# Nanobody variants against a PTS EIIA type-4 domain-containing protein

The target is a PTS EIIA type-4 domain-containing protein from Bacillota.

Target sequence: MERDNTILIVTHGNIGKELLDSASMFIKIEQQVHVIGLYADDDINDVHKKVENFISHHDAVLILTDLLSGATTRIAALSLQYPQVEVITGMNLVMLISAIRESLNYDVKTLAAVVKKTAVEDIVNVRKRIDDEE

Starting nanobody, numbered sequentially along the chain: QVQLVESGGGLVQAGGSLRLSCAASGFTISTQYNRWYRQAPGKEREWVAAILGEEGDIYYADSVKGRFTISRDNAKNTVYLQMNSLKPEDTAVYYCNVLRRRLFYPPEYYWGQGTQVTVSA

Co-folded model of the target and the binder:
């Protein structure tokens, strides 16, 4: 497959699982999506090994994390040694939806750029947006 | 009614050039995600190029980098794909696509009907 992108969600606690559940209200989850949570009592090395094991079984992986300045992103960033891995932080619901919806449309590097752009553009001050369009 | 209409396809010899156009009506393309896809017989549709949003960020599939150029003319509400150094492998029906996003409404995907490009050896 030319674009065999897999989505790996790495978040503190249940954020990733709950966002995926919510995303299923808007789109059919047909692409491979996996969730790894980092919990307070977890050994960070064990979670890193889970991430590495997942990546080793897939051609290209887009990792979505919850916080820029957090252990989840630090764990994910270790996987950037692999050229087929990209990491986007600060996941919101539209980022996840667009990653799933567009996963077959782009190579992983372009997919990462597109979902980041989409996620950032979806964050607006609604009052200002309404005022500007009127 | 929203509509996308591709044009500019045809038969060309390897090494030749074609310019595809995608004219949009019923909405304004200037802030949307504009993409080109292609589908060869018996194969899945594949992404070719994108020009995204007001900033106009441009991306290409590896197979076409350096040979194809996507552009748009906001005044004419039209997206273009300049295809140079064409190869037989580029033979396909080419589709333009728009991802339209509006405040309060879900995103909408629009597809054109396609235009045939045939590259002879």

All structures and binding outcomes here are computational estimates, and none has been measured.

## E55Y

With E55Y in place, the target is predicted to be engaged less well than by the starting design, the first incumbent. Glu55 in the binder's CDR2 forms a salt bridge with target Lys117. Tyrosine lacks the negative charge for that pairing, a likely reason for the decline, although the variant cannot be placed reliably on the target. Glu55 stays.

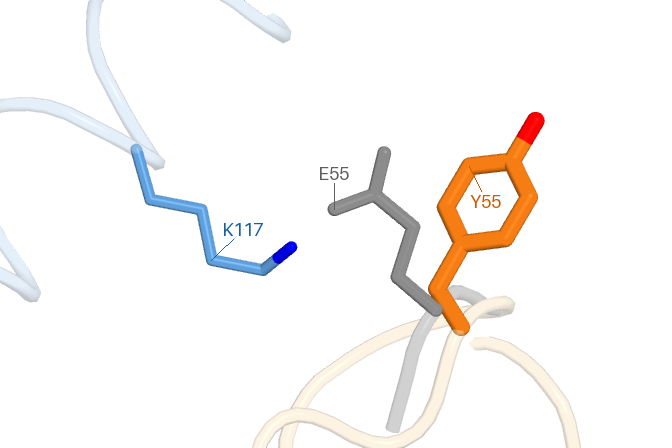
E55Y beside target Lys117, with the old side chain in gray, the new one in orange and the target residue in blue. Here and below, any dashes link polar atoms that lie close in one sampled model; some don't hold up in repeat predictions, and the text doesn't count them.

## L52Y/Y109F

Once L52Y/Y109F is made, the binder is expected to grip far more loosely than the incumbent. Leu52 in CDR2 rests against target Lys117, while Tyr109 in CDR3 lies against target Arg101 and Glu102 and hydrogen-bonds to the latter. One edit adds bulk and the other removes a hydroxyl. No dependable binding geometry emerges, and this variant cannot separate their effects. Both are dropped.

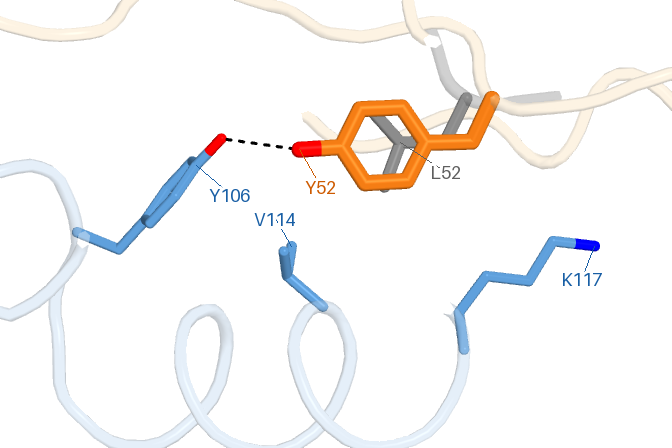
L52Y with target Tyr106, Val114 and Lys117.

## Y59S

The predicted effect of Y59S is a large reduction in target engagement. Tyr59 in CDR2 covers target Thr110 and Ala113, two small helix residues that leave room for a broad ring. Serine retains a hydroxyl but has neither the reach nor the surface of tyrosine. The variant's placement is uncertain, so lost packing is an inferred cause. Tyr59 is kept.

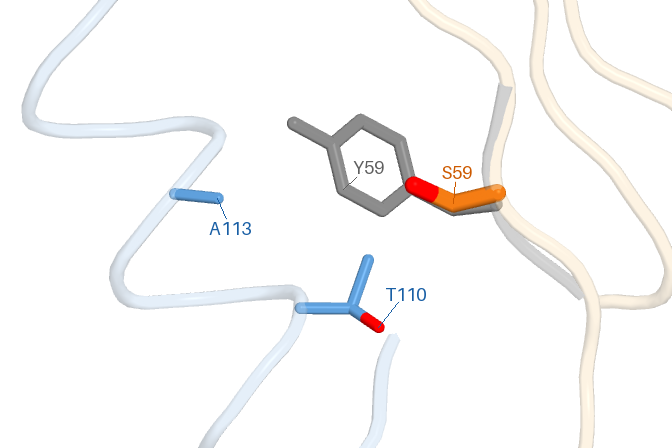
Y59S with target Thr110 and Ala113.

## Y33A/L99R

If Y33A/L99R is made, predicted binding falls sharply. Tyr33 in CDR1 leans on target Lys117 and hydrogen-bonds to target Glu121 and Thr118, including the Thr118 backbone. Leu99 in CDR3 only grazes target Glu102. Alanine cannot reproduce the tyrosine's network, and although arginine could in principle pair with that glutamate, no trustworthy model shows it doing so. Neither edit can be blamed individually, and neither is retained.

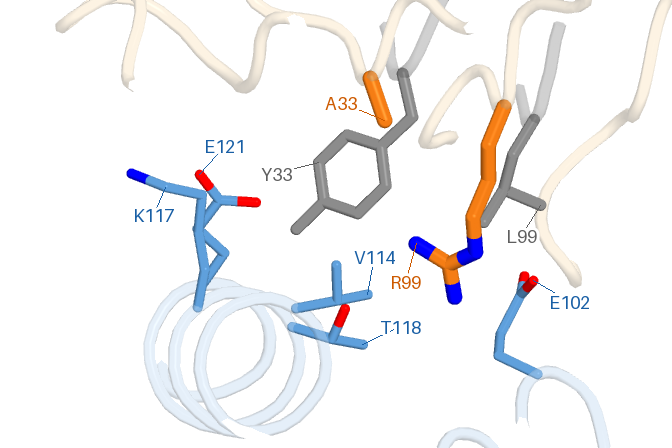
Y33A/L99R with target Glu102, Val114, Lys117, Thr118 and Glu121.

## R35L

Taken on its own, R35L appears to strongly disfavor binding in the predictions. Arg35 in CDR1 makes a salt bridge with target Glu102 and a hydrogen bond with target Tyr106. The shorter, nonpolar leucine can make neither. Its own contacts are unresolved, but the result suggests that this site needs a long, positively charged donor. Arg35 remains.

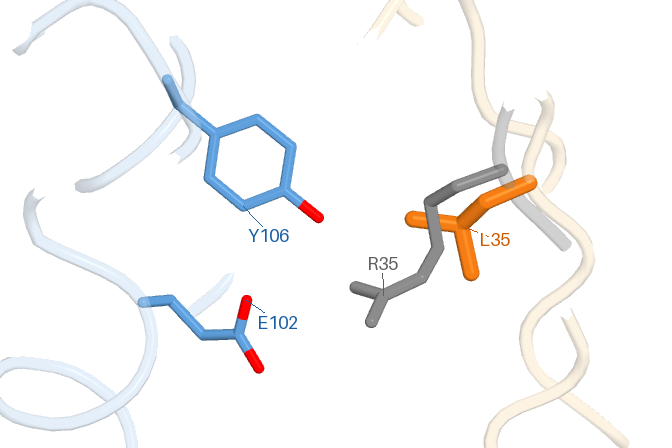
R35L with target Glu102 and Tyr106.

## L52Y

With L52Y alone in place, modelled engagement is far worse than the incumbent's. This edit is therefore enough to cause a large loss without Y109F, whose own effect remains unknown. The variant has no well-defined position on the target. A plausible reading is that the space beside target Lys117 accepts the binder's leucine but not a larger, rigid ring. The edit is discarded.

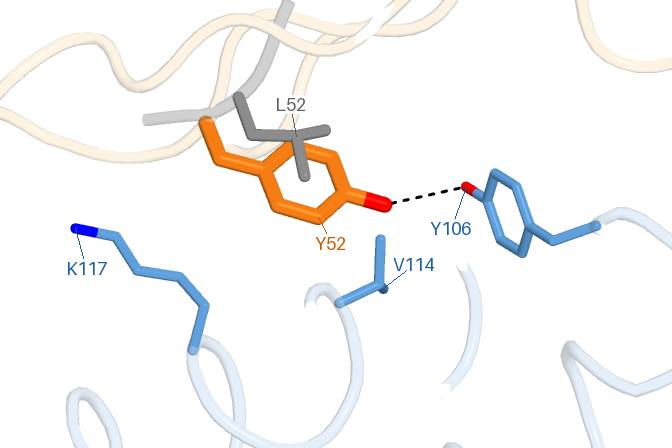
L52Y with target Tyr106, Val114 and Lys117.

## L52I

Once L52I is made, the computed grip is looser than the incumbent's, though the loss is smaller than with tyrosine. Binder Ile52 keeps the contact with target Lys117 and adds target Val114, but binder Tyr33 no longer rests against that lysine. Branching closer to the backbone may disturb how the two binder residues share this surface. Leu52 is retained.

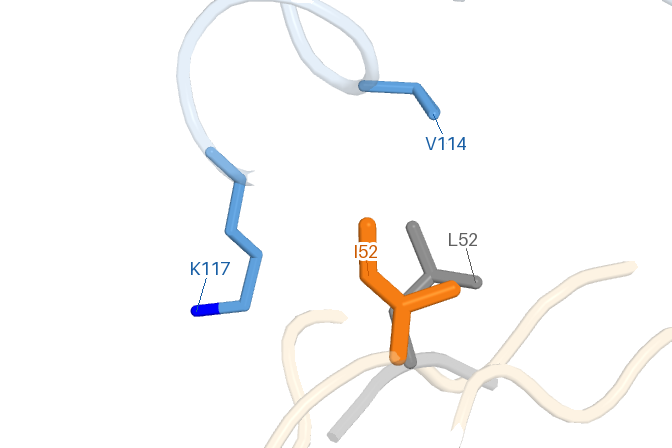
L52I with target Val114 and Lys117.

## Y33D/P107W

The computed effect of Y33D/P107W is greatly reduced engagement. Aspartate removes the binder ring that meets target Lys117 and could bring a negative charge near target Glu121. In CDR3, bulky tryptophan replaces Pro107, which only brushes target Arg101 but may help shape the loop. Either change could be costly, and the modelled complex is too uncertain to say more. The incumbent stands.

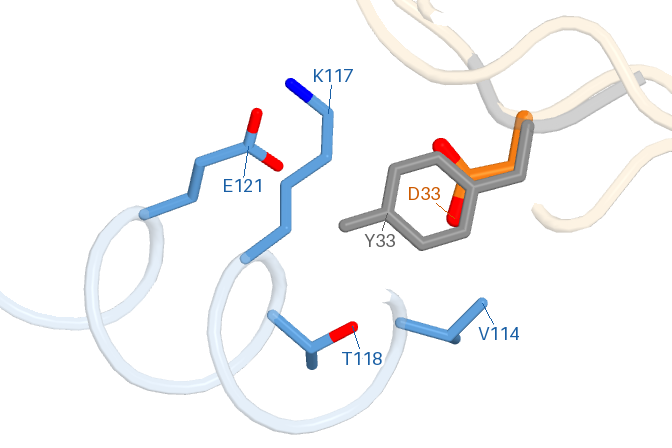
Y33D with target Val114, Lys117, Thr118 and Glu121.

## R35P

If R35P is made, predicted binding goes down. Like leucine, proline cannot replace the arginine's bonds to target Glu102 and Tyr106, and it also restricts the binder's backbone. No reliable arrangement of the complex is found, and the contacts do not explain why the penalty is milder than for R35L. Arg35 again stays.

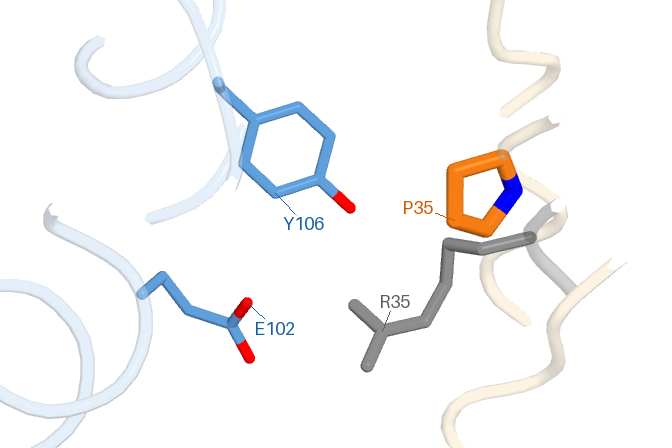
R35P with target Glu102 and Tyr106.

## L103G/F104Y

Taken as a pair, L103G/F104Y is predicted to favor binding. In the incumbent's CDR3, Leu103 sits against target Arg129 and Phe104 against target Ile130. Afterwards, binder Gly103 only skims Arg129, and binder Tyr104 makes glancing contact with target Val126, Arg129 and Ile130. Binder Tyr33 also loses its hydrogen bond to the backbone of target Thr118.

These diminished contacts do not explain the gain. Glycine may let the loop relax, but neither edit is tested alone. Both are carried forward in the new incumbent.

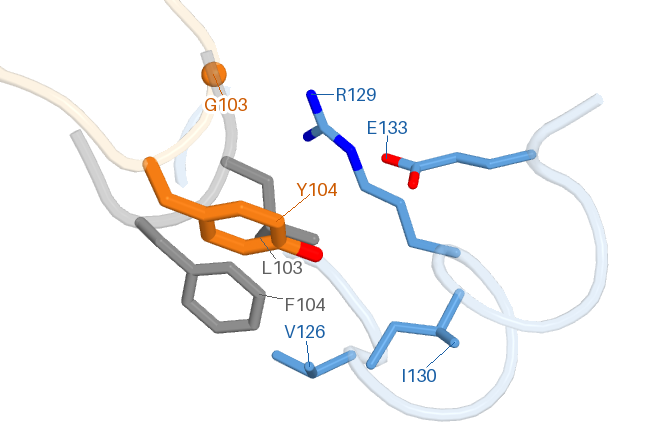
L103G/F104Y with target Val126, Arg129, Ile130 and Glu133.

## Y33T/R35L

With Y33T/R35L in place, the target is predicted to be engaged far less well than by the new incumbent. There, binder Tyr33 lies against target Val114 and Lys117 and hydrogen-bonds to target Thr118, while binder Arg35 still holds target Glu102 and Tyr106. Threonine is probably too short to substitute, though the variant's geometry is unsettled. R35L was already very costly alone, so the share due to Y33T is unknown. Both are rejected.

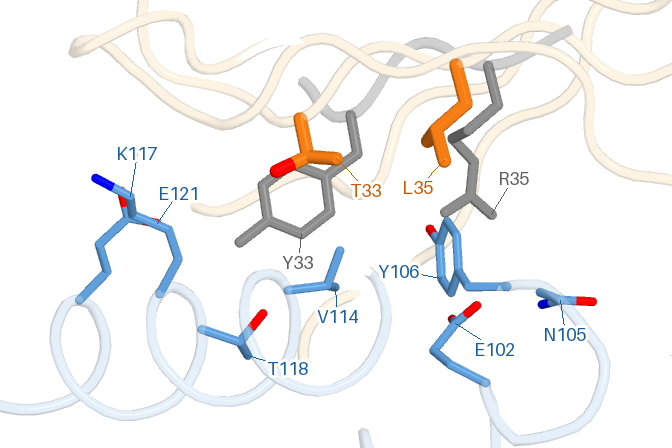
Y33T/R35L with target Glu102, Asn105, Tyr106, Val114, Lys117, Thr118 and Glu121.

## Y104S

Once Y104S is made, the binder is expected to grip far more tightly than the incumbent. Binder Tyr104 has only marginal contact with target Val126, Arg129 and Ile130, and Ser104 has no persistent target contact at all. The gains appear elsewhere: binder Tyr105 now packs against target Phe26, binder Leu52 against target Val114, and binder Asp57 against target Lys117.

Removing a large ring that contributes little may allow CDR3 and CDR2 to settle more closely. This variant, carrying Gly103 and Ser104, becomes the incumbent.

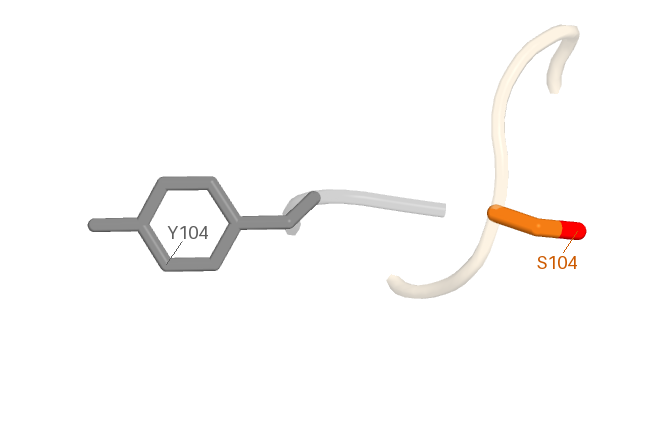
Y104S with the old binder laid onto the new pose and no target residue close enough to draw.

## L52F/P107R

The predicted effect of L52F/P107R is a steep drop in engagement. Binder Leu52 now fits against target Val114 and Lys117, and the backbone of binder Pro107 hydrogen-bonds to target Arg101. Phenylalanine may crowd its site, as proposed for tyrosine, while the new arginine may repel the target's. Without a credible structure or separate tests, both explanations are tentative. Neither edit is kept.

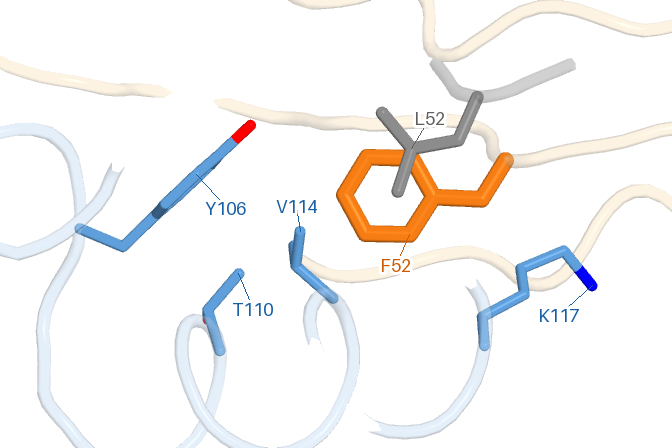
L52F with target Tyr106, Thr110, Val114 and Lys117.

## Y105W/P107E

If Y105W/P107E is made, predicted binding stays about level. Tyr105 in CDR3 covers the hydrophobic target residues Phe26 and Ile97, and the larger tryptophan also reaches target Val94. Binder Glu107 preserves the backbone hydrogen bond to target Arg101, so that bond does not require proline. Binder Pro106, however, loses its packing against the same arginine. Gain and loss may cancel, and the incumbent is unchanged.

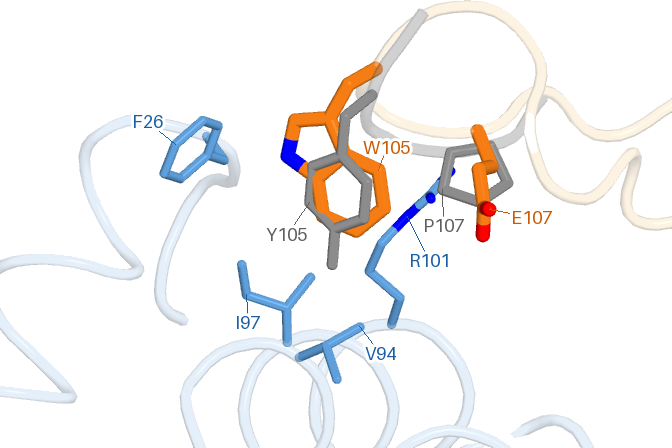
Y105W/P107E with target Phe26, Val94, Ile97 and Arg101.

## Y33I/L52R

Taken together, the edits Y33I/L52R are computed to disfavor binding heavily. Binder Tyr33 and Leu52 both press on target Val114 and Lys117, and the tyrosine hydrogen-bonds to target Thr118 and Glu121. An isoleucine side chain cannot form those bonds, and arginine would bring bulk and positive charge beside the target lysine. The new contacts cannot be established, nor the loss assigned to one edit. Both are dropped.

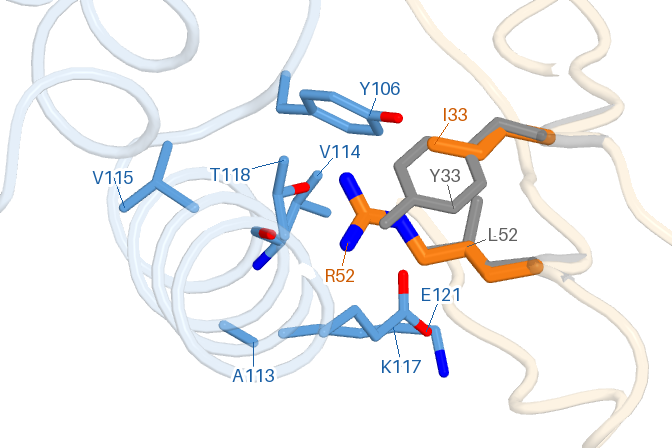
Y33I/L52R laid onto the earlier design's pose, with target Tyr106, Ala113, Val114, Val115, Lys117, Thr118 and Glu121.

## E55Q/Y109M

With E55Q/Y109M in place, modelled engagement is far poorer than the incumbent's. The binder's neutral Gln55 gives up the salt bridge to target Lys117 and scarcely meets it. Binder Tyr109 packs against target Arg101 and Glu102, hydrogen-bonding to the backbone of the first and to the second, whereas Met109 only brushes these residues and target Asn105.

Binder Tyr105 gains contact with target Val94, while binder Pro106 loses its packing on target Arg101. Weakening two polar anchors probably accounts for the decline, in unknown proportions. The variant is set aside.

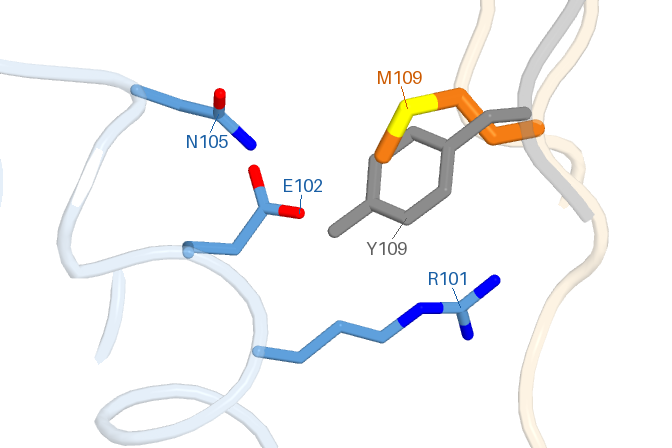
Y109M with target Arg101, Glu102 and Asn105.

## R35M/Y109H

Once R35M/Y109H is made, the predicted grip is far looser than the incumbent's. Binder Met35 loses the salt bridge to target Glu102 and only grazes target Tyr106. Binder His109 still packs against and hydrogen-bonds to Glu102, and adds a bond to target Asn105, but lacks the tyrosine's contacts with target Arg101.

Elsewhere, binder Glu108 gains a salt bridge to target Arg101, and binder Tyr33 gains packing on target Glu121 and a bond to the target Thr118 backbone. Framework Tyr37 and Trp47 lose their packing on target Asn105, as does binder Asp57 on target Lys117. The result fits the other Arg35 replacements, although Y109H may contribute. Neither edit is adopted.

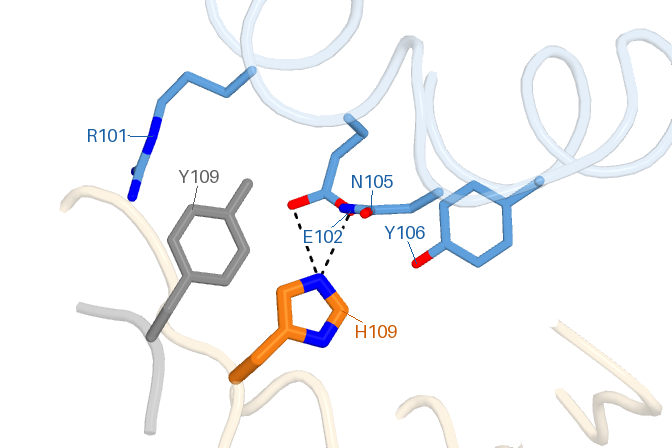
Y109H with target Arg101, Glu102, Asn105 and Tyr106.

## L103G/F104S and the target's preferences

The best design overall carries L103G/F104S relative to the starting nanobody. It is predicted to bind far better than the start, and its interface is modelled with confidence.

Final sequence: QVQLVESGGGLVQAGGSLRLSCAASGFTISTQYNRWYRQAPGKEREWVAAILGEEGDIYYADSVKGRFTISRDNAKNTVYLQMNSLKPEDTAVYYCNVLRRRGSYPPEYYWGQGTQVTVSA

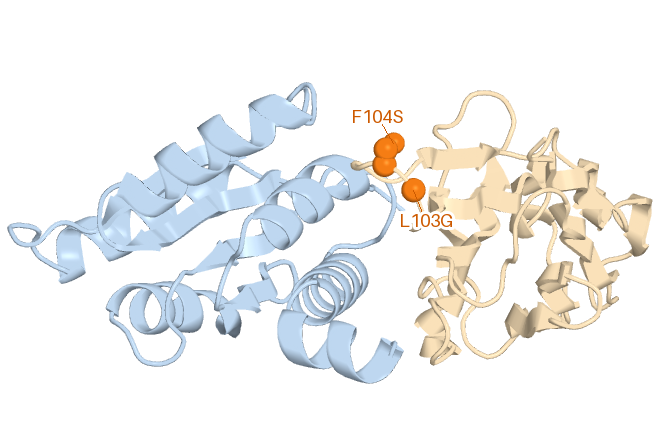
The whole final complex, with the target in pale blue, the binder in pale orange and the side chains that differ from the start as orange spheres.

Along the target helix from Thr110 to Glu121, the predictions favor close packing combined with complementary charge. Binder Tyr33 supplies a ring and a hydrogen-bonding hydroxyl, Tyr59 a broad aromatic surface, and Leu52 an aliphatic shape that even isoleucine does not match. Acidic binder residues at 55 and 57 pair with target Lys117, and binder Arg101 pairs with target Glu121. Single edits support the preferences at 52, 55 and 59, whereas position 33 is changed only in pairs, and 57 and 101 are untested.

From target Arg101 to Tyr106, the predictions favor arginine at binder position 35 and a hydrogen-bonding aromatic residue, tyrosine, at 109, both engaging target Glu102. The unedited framework residues Tyr37, Arg45 and Trp47 meet target Asn105. A ring at binder position 105 covers target Phe26 and Ile97, with tryptophan tolerated alongside P107E.

Small residues are favored at binder positions 103 and 104, even at the cost of contact with target Arg129 and Ile130. The changes to avoid, according to the predictions, are removing the charge at binder position 35 or 55, enlarging Leu52, and replacing the tyrosine at 59 or, on less direct evidence, those at 33 and 109.